Client: The target is an RrF2 family transcriptional regulator from Raoultibacter.

Target sequence: MRIKATIDYAIRAVLYLAVKGEQCSSREISEAMHIPRDLLVQIAIRLRQASILAAQSGKYGGYSLMKKPADITLYDVVSAMEDEPALPGQDSFCEVTDKGAAELVVGTYQMLQTGLEKSLASTTIEQIAEKKAIPQPEFATA

Starting nanobody, numbered sequentially: QVQLQESGGGLVQPGGSLRLSCAASGTTDDYYAMGWYRQAPGKERELVASINYQGIKDYAESVEGRFTISRDNVKNTLYLQMNSLKPEDTAMYYCRDLKTKSWGQGTQVTVSS

Co-folded model of the target and the binder:
Amino acid sequence: MRIKATIDYAIRAVLYLAVKGEQCSSREISEAMHIPRDLLVQIAIRLRQASILAAQSGKYGGYSLMKKPADITLYDVVSAMEDEPALPGQDSFCEVTDKGAAELVVGTYQMLQTGLEKSLASTTIEQIAEKKAIPQPEFATA
Amino acid sequence: QVQLQESGGGLVQPGGSLRLSCAASGTTDDYYAMGWYRQAPGKERELVASINYQGIKDYAESVEGRFTISRDNVKNTLYLQMNSLKPEDTAMYYCRDLKTKSWGQGTQVTVSS
């Protein structure tokens, strides 16, 4: 299983800003975290829309975090970059003829998706930036 | 729990000015992130201006140079000074606390001759 590249780059950018604790140019972030510069600009637009980044224009401008690292979760960053759930939903199985089997698979994916979201929501950017113990993944029980 | 109350909206002619205020109560921090958003009829709510937790200001391109966001941390009040108002600035303006994700009730700004 592989994390989508734009999600990976978004986490890198947010983490770099958290570690620096100050405004950084797109060039600085791109070079430090090995993010293609044109992708970083697109990622920053989405992170700004999600209130994760603030942007300042001009030749001395750049990006800074909108909120304290303690108030930004991995879930916030991932959901800002992700238009769809990580796992297929019911729409992906609408043509499956065995509706009972499809329902079981969808239910399993919903459980896994919920567990993933809870794990991401329990991990703050501060925890990562300070090298603190990261909470163990928690999947939905039920 | 943060409660937000906007005021200062109204009817103004093109080229005029208004100053919006947002009184915050039940706040958690003196230096936390807040913003102004607006929603015109039939459109999605959009960011107008924000101040991050360090005091760095971010403006939508459409308002940069005309609007000024500021914050009085003693009074827990967020301001938006709106100059050179245009008809396209007509919208319901909302204050938001970005930590709690709380919204105010909104204040109407109408720019019309």
């Amino acid at each position: 299983m592989r994390i989508k590249a734009t999600i990976d780059y978004a986490i890198r950018a947010v983490l770099y800003l958290a570690v620096k604790g100050e405004q950084c140019s797109s060039r600085e972030i791109s070079e430090a975290m090995h993010i293609p510069r044109d992708l970083l600009v697109q990622i920053a637009i989405r992170l700004r829309q999600a209130s994760i980044l603030a942007a300042q224009s001009g030749k001395y401008g750049g990006y800074s975090l909108m909120k304290k690292p303690a108030d930004i979760t991995l879930y916030d960053v991932v959901s800002a970059m992700e238009d769809e759930p990580a796992l297929p939903g019911q729409d992906s199985f609408c043509e499956v003829t065995d509706k009972g089997a499809a329902e079981l698979v969808v239910g399993t994916y919903q459980m896994l998706q919920t567990g993933l979201e809870k794990s991401l929501a329990s991990t703050t950017i501060e925890q990562i930036a300070e090298k603190k113990a990261i909470p163990q993944p928690e999947f939905a029980t039920a | 729990q943060v409660q937000l109350q906007e005021s200062g909206g109204g009817l103004v002619q093109p080229g005029g000015s208004l100053r919006l205020s947002c009184a915050a109560s039940g706040t958690t921090d003196d230096y936390y992130a807040m913003g102004w958003y607006r929603q015109a009829p039939g459109k999605e709510r959009e960011l107008v201006a924000s101040i991050n937790y360090q005091g760095i200001k971010d403006y939508a391109e459409s308002v940069e140079g005309r609007f000024t966001i500021s914050r009085d941390n003693v009074k827990n009040t967020l301001y938006l000074q709106m100059n050179s108002l245009k008809p396209e600035d007509t919208a319901m303006y909302y204050c938001r606390d970005l930590k709690t994700k709380s919204w105010g009730q909104g204040t109407q700004v109408t720019v019309s001759s």

Consultant: All structures and binding effects here are predictions from modelled interfaces, not measurements.

Client: What happens with Tyr53Trp and Asp58Gly, both in the binder's CDR2?

Consultant: Together they are predicted to be severely damaging. In the parent sequence, Tyr53 lies against target residues Leu65 to Lys68, while Asp58 forms a salt bridge with the target's Arg48 and hydrogen-bonds to its Ala55 backbone. The mutant has no reliable pose, and this pair cannot tell us which substitution is responsible.

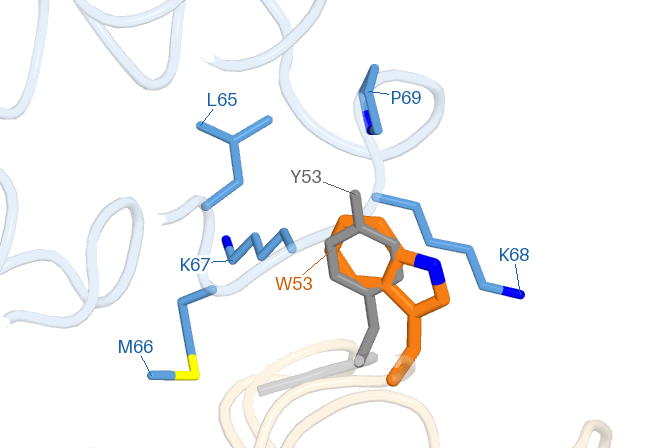
Tyr53Trp beside target residues Leu65 to Pro69, with the old side chain gray, the new one orange and the target blue. In every panel, a dashed line is a polar contact in that particular model; the text counts only contacts that most of the models share.

Client: And Asp58Arg alone?

Consultant: Predicted affinity decreases sharply, and no convincing complex emerges. A positive charge replaces the negative partner of the target's Arg48, so attraction probably turns into repulsion.

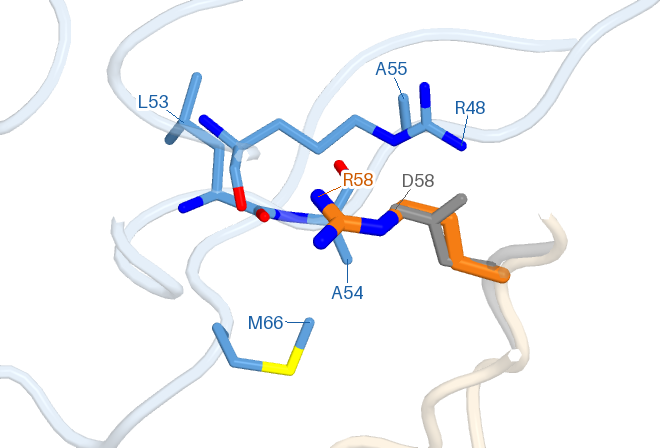
Asp58Arg laid onto the parent's pose, near target Arg48, Ala54 and Ala55.

Client: What about Ile56Val, also in CDR2?

Consultant: It is predicted to improve binding. Isoleucine only grazes the target's Gln23, Gln56 and Ser64, whereas the shorter valine rests against Gln56, perhaps fitting more comfortably. This mutant becomes the parent sequence.

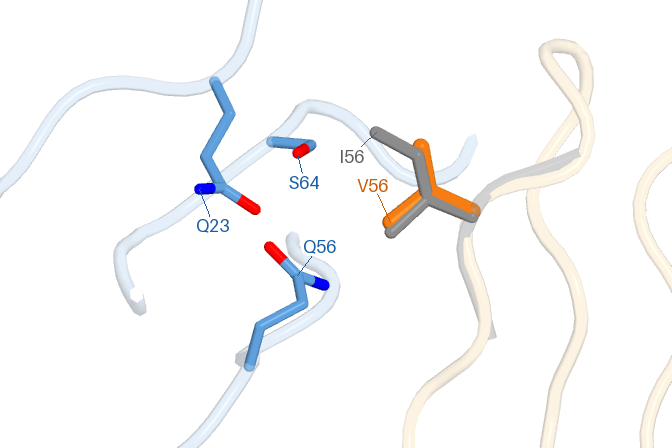
Ile56Val with target Gln23, Gln56 and Ser64.

Client: Suppose Asp58Leu is combined with Arg96Ile in CDR3?

Consultant: Predicted binding is greatly reduced, with no dependable pose. Binder Arg96 only brushes the target's Ser51, so I suspect leucine's inability to reproduce Asp58's salt bridge and hydrogen bond, although the effects are not separated.

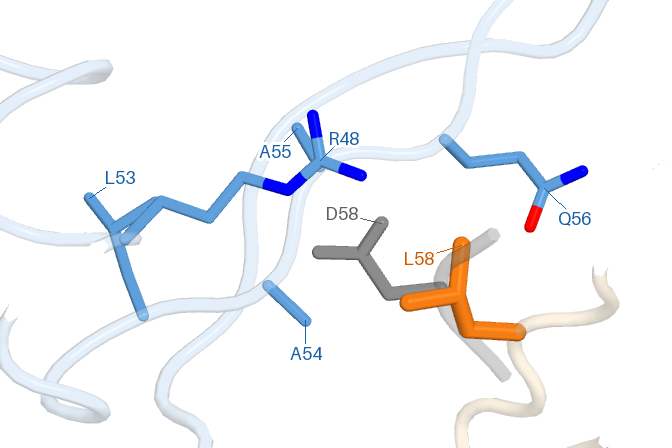
Asp58Leu near target Arg48, Ala54 and Ala55.

Client: How does Tyr53Met fare?

Consultant: It is predicted to impair binding severely, leaving the placement uncertain. Tyrosine offers a broad, rigid face to the target's Leu65 to Lys68, and its backbone hydrogen-bonds to that of Met66. Flexible methionine may support this arrangement poorly.

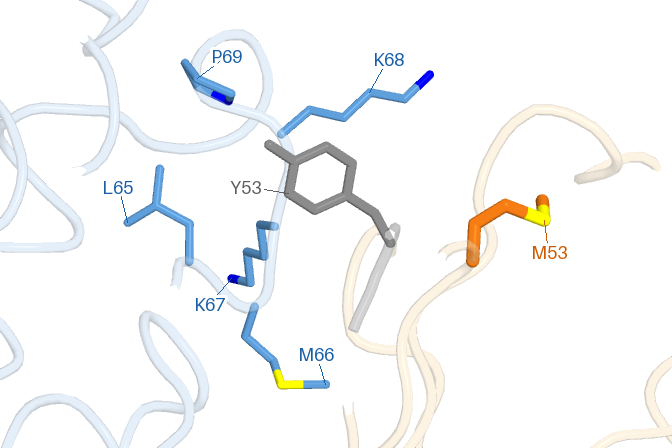
Tyr53Met beside target residues Leu65 to Pro69.

Client: And Lys99Tyr in CDR3?

Consultant: That is expected to reduce affinity. Tyrosine still touches the target's Asp71 but cannot make the salt bridge lysine has in this parent, which may explain the loss.

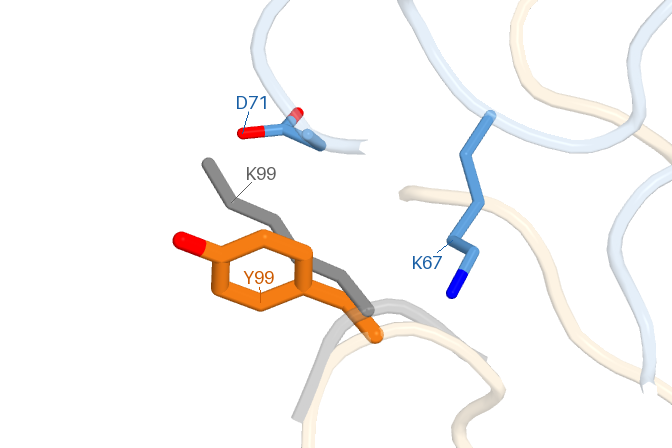
Lys99Tyr with target Lys67 and Asp71.

Client: What do Val56Phe and Leu98Met do together?

Consultant: The pair is predicted to be advantageous. Phe56 only skims the target's Gln56 and Ser64, while Met98 in CDR3 keeps leucine's contacts with target Ser51 and Met66 and also reaches Lys67. Binder Arg96 gains a hydrogen bond to Ser51, though Lys99 loses its salt bridge. Neither substitution can take sole credit, and both enter the parent sequence.

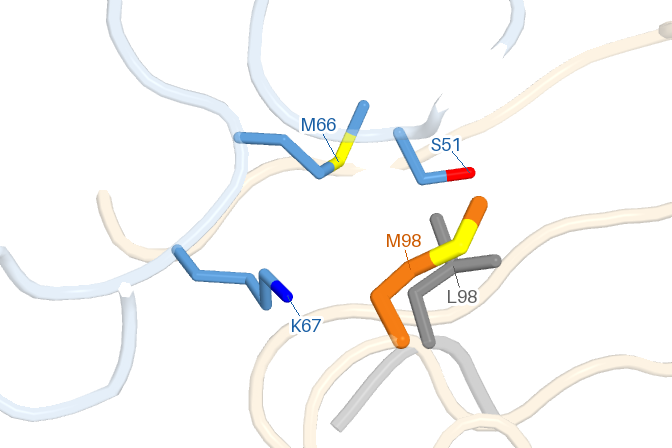
Leu98Met with target Ser51, Met66 and Lys67.

Client: Then Arg96Tyr?

Consultant: Predicted affinity decreases. Arginine's hydrogen bond to the target's Ser51 disappears, and tyrosine finds no lasting contact. The long, flexible donor seems better suited to reaching that hydroxyl.

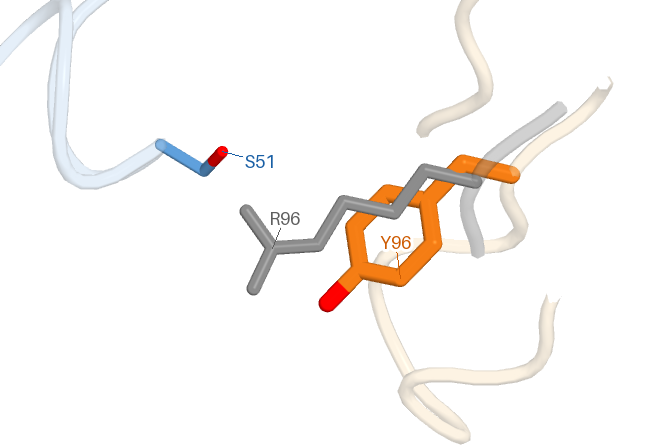
Arg96Tyr with target Ser51.

Client: What about Met98Ala?

Consultant: It is expected to enhance affinity. Alanine gives up the target's Ser51 but still touches Met66, and its backbone now hydrogen-bonds to Lys67. Binder Tyr31 gains contact with target Lys67 and a hydrogen bond to the Lys68 backbone, while binder Tyr37 settles against Gln49. A smaller side chain may let the surrounding surfaces approach more closely. Ala98 joins the parent sequence.

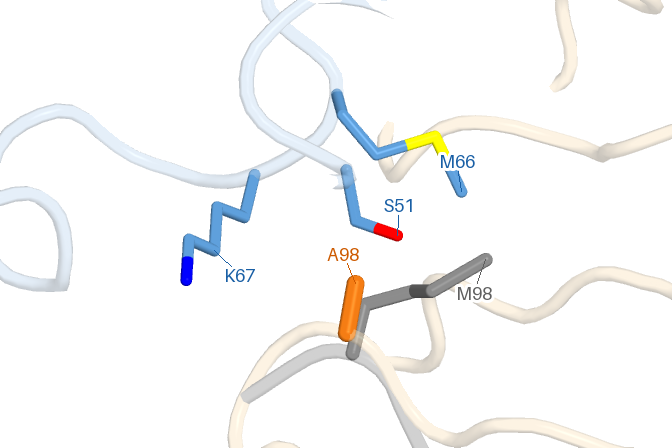
Met98Ala with target Ser51, Met66 and Lys67.

Client: And Phe56Arg?

Consultant: Predicted binding is essentially unchanged. Phenylalanine now rests on the target's Gln56. Arginine does too, adding a hydrogen bond to target Gln23, and binder Lys57 gains a backbone bond to Gln56. These bring no clear benefit, possibly because they compete with water, so Phe56 stays.

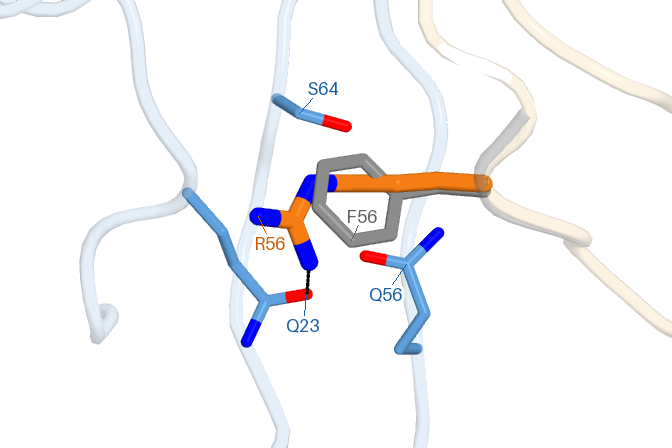
Phe56Arg with target Gln23, Gln56 and Ser64.

Client: How about Lys101Arg in CDR3?

Consultant: It is predicted to be tolerated, without a clear gain. Arginine preserves the salt bridge to the target's Asp76 and adds a hydrogen bond to the Asp71 backbone, but also approaches the positive Lys67. Those effects may cancel. The parent sequence keeps lysine.

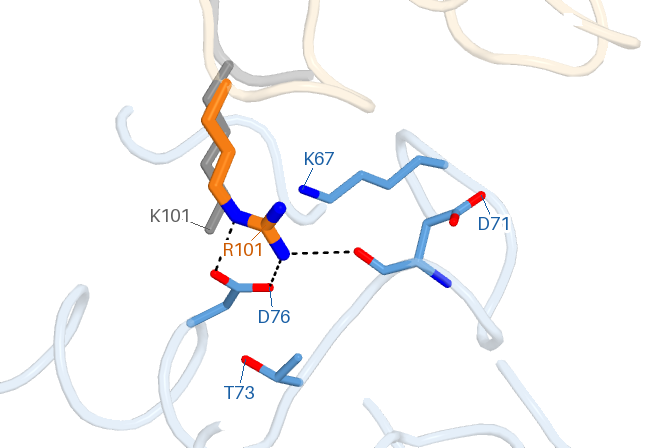
Lys101Arg with target Lys67, Asp71 and Asp76.

Client: What does Tyr53Arg do?

Consultant: Predicted binding is drastically reduced, and no trustworthy pose remains. Arginine would replace the ring with a flexible, positive side chain beside the target's Lys67 and Lys68. Repulsion may contribute, but neutral methionine also fares badly, so the missing ring is the likelier common cause.

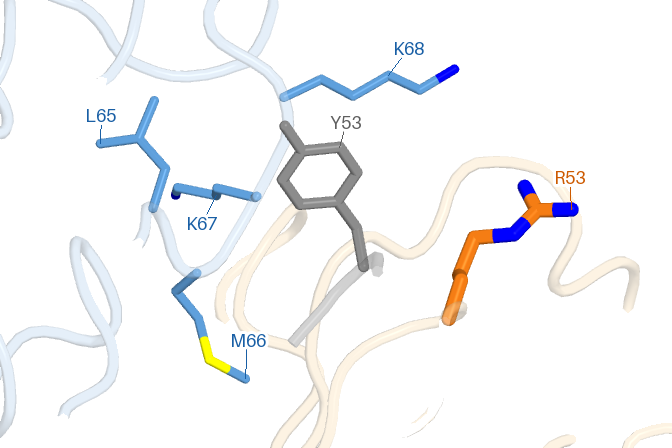
Tyr53Arg laid onto the parent's pose, beside target residues Leu65 to Lys68.

Client: And Ala98Val with Lys101Asn?

Consultant: This mutant is predicted to impair binding. Valine touches the target's Met66 and Lys67 but lacks alanine's backbone hydrogen bond, and asparagine loses the salt bridge to Asp76. Binder Tyr32 takes over from Tyr31 against target Lys67 and Lys68, suggesting that CDR1 shifts. Either substitution could be responsible.

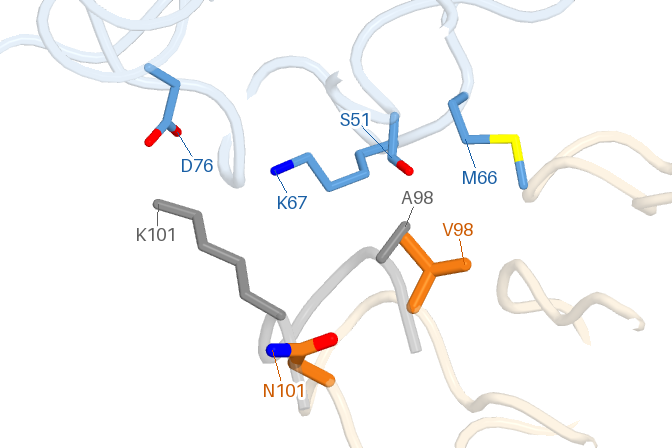
Ala98Val and Lys101Asn with target Ser51, Met66, Lys67 and Asp76.

Client: What about Ala33Glu in CDR1 with Lys99Ser?

Consultant: They are expected to reduce affinity substantially. Glutamate keeps alanine's contact with the target's Met66 but brings negative charge near Asp71, while serine gives up lysine's contact with that aspartate and only grazes Lys67. Binder Tyr31 also loses its hold on target Lys67 and Lys68. Both substitutions plausibly worsen the charge balance around Asp71.

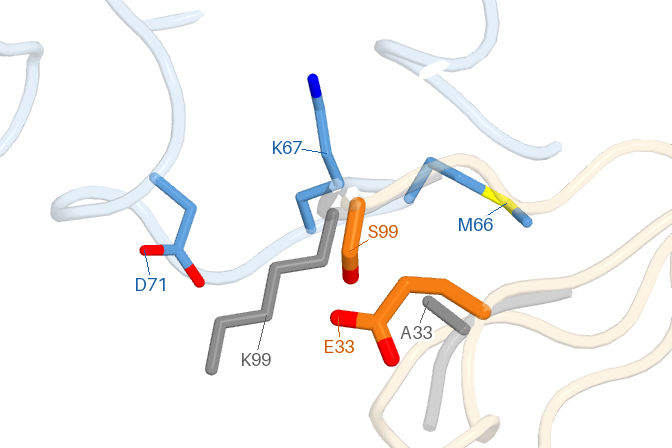
Ala33Glu and Lys99Ser with target Met66, Lys67 and Asp71.

Client: And Asn52Tyr in CDR2 with Lys101Gly?

Consultant: The combination is predicted to be highly damaging and yields no credible pose. Binder Asn52 hydrogen-bonds to the target's Ser64 and Leu65 backbone while touching Met66, a niche that tyrosine may overfill. Glycine also removes the charge that pairs with target Asp76, so the cause is ambiguous.

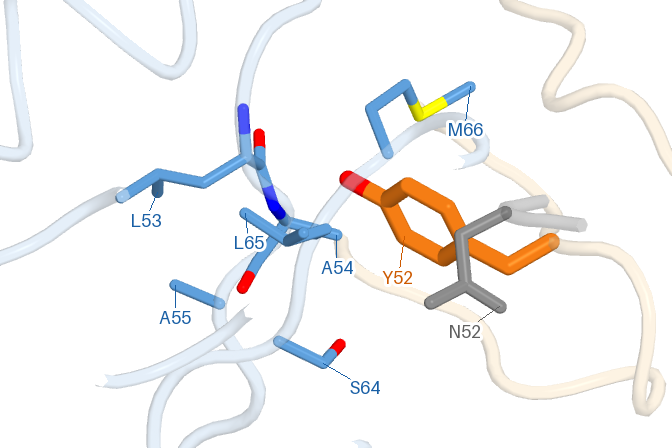
Asn52Tyr laid onto the parent's pose, near target Ser64, Leu65 and Met66.

Client: What happens with Tyr53Trp alone?

Consultant: It is predicted to be tolerated, ranking about level with the parent sequence, which keeps tyrosine. Tryptophan loses contact with the target's Leu65 but retains the backbone bond to Met66 and the packing against Lys67 and Lys68. Another aromatic ring apparently serves. That points to Asp58Gly as the problem in the first mutant, although the parent has since changed.

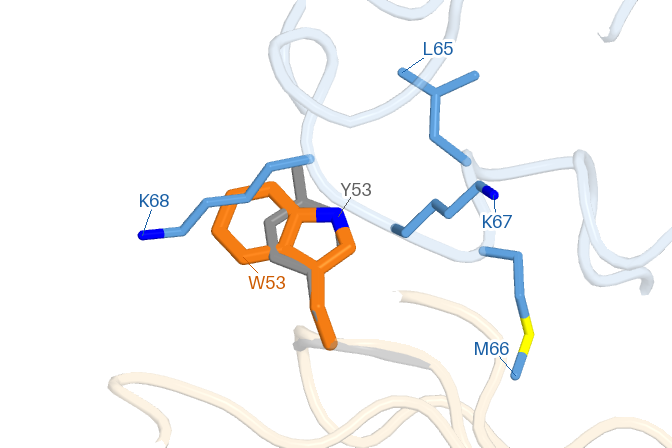
Tyr53Trp beside target residues Leu65 to Lys68.

Client: Which design is best overall?

Consultant: The one with Ile56Phe and Leu98Ala relative to the start. Its predicted binding is greatly improved, and its interface is modelled with confidence.

Final sequence: QVQLQESGGGLVQPGGSLRLSCAASGTTDDYYAMGWYRQAPGKERELVASINYQGFKDYAESVEGRFTISRDNVKNTLYLQMNSLKPEDTAMYYCRDAKTKSWGQGTQVTVSS

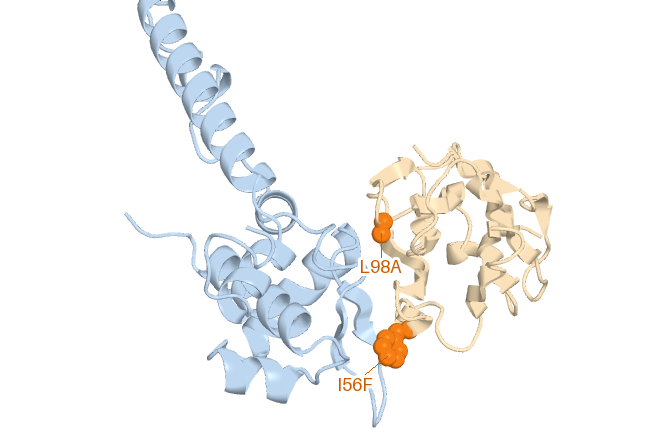
The final complex, with the target pale blue, the binder pale orange and side chains that differ from the start as orange spheres.

Client: So what does this target want from a binder?

Consultant: The predictions favor a close fit along the target's Ser64 to Lys68, with complementary charges on either side. In CDR2, that means an aromatic ring at 53, an aspartate at 58 facing target Arg48, and probably the compact, polar Asn52. Position 56 is more permissive, accepting phenylalanine or arginine.

In CDR3, they favor a small residue at 98 against target Met66, Arg96 reaching Ser51, lysine at 99 near Asp71, and lysine or arginine at 101 for Asp76. Binder Tyr31 and Tyr37 add packing and hydrogen bonds, though neither is varied here.

Avoid losing the ring at 53 or the negative charge at 58, and avoid tyrosine at 96 or 99. On the weaker evidence of paired substitutions, also avoid bulk at 52, an acid at 33 and a neutral residue at 101.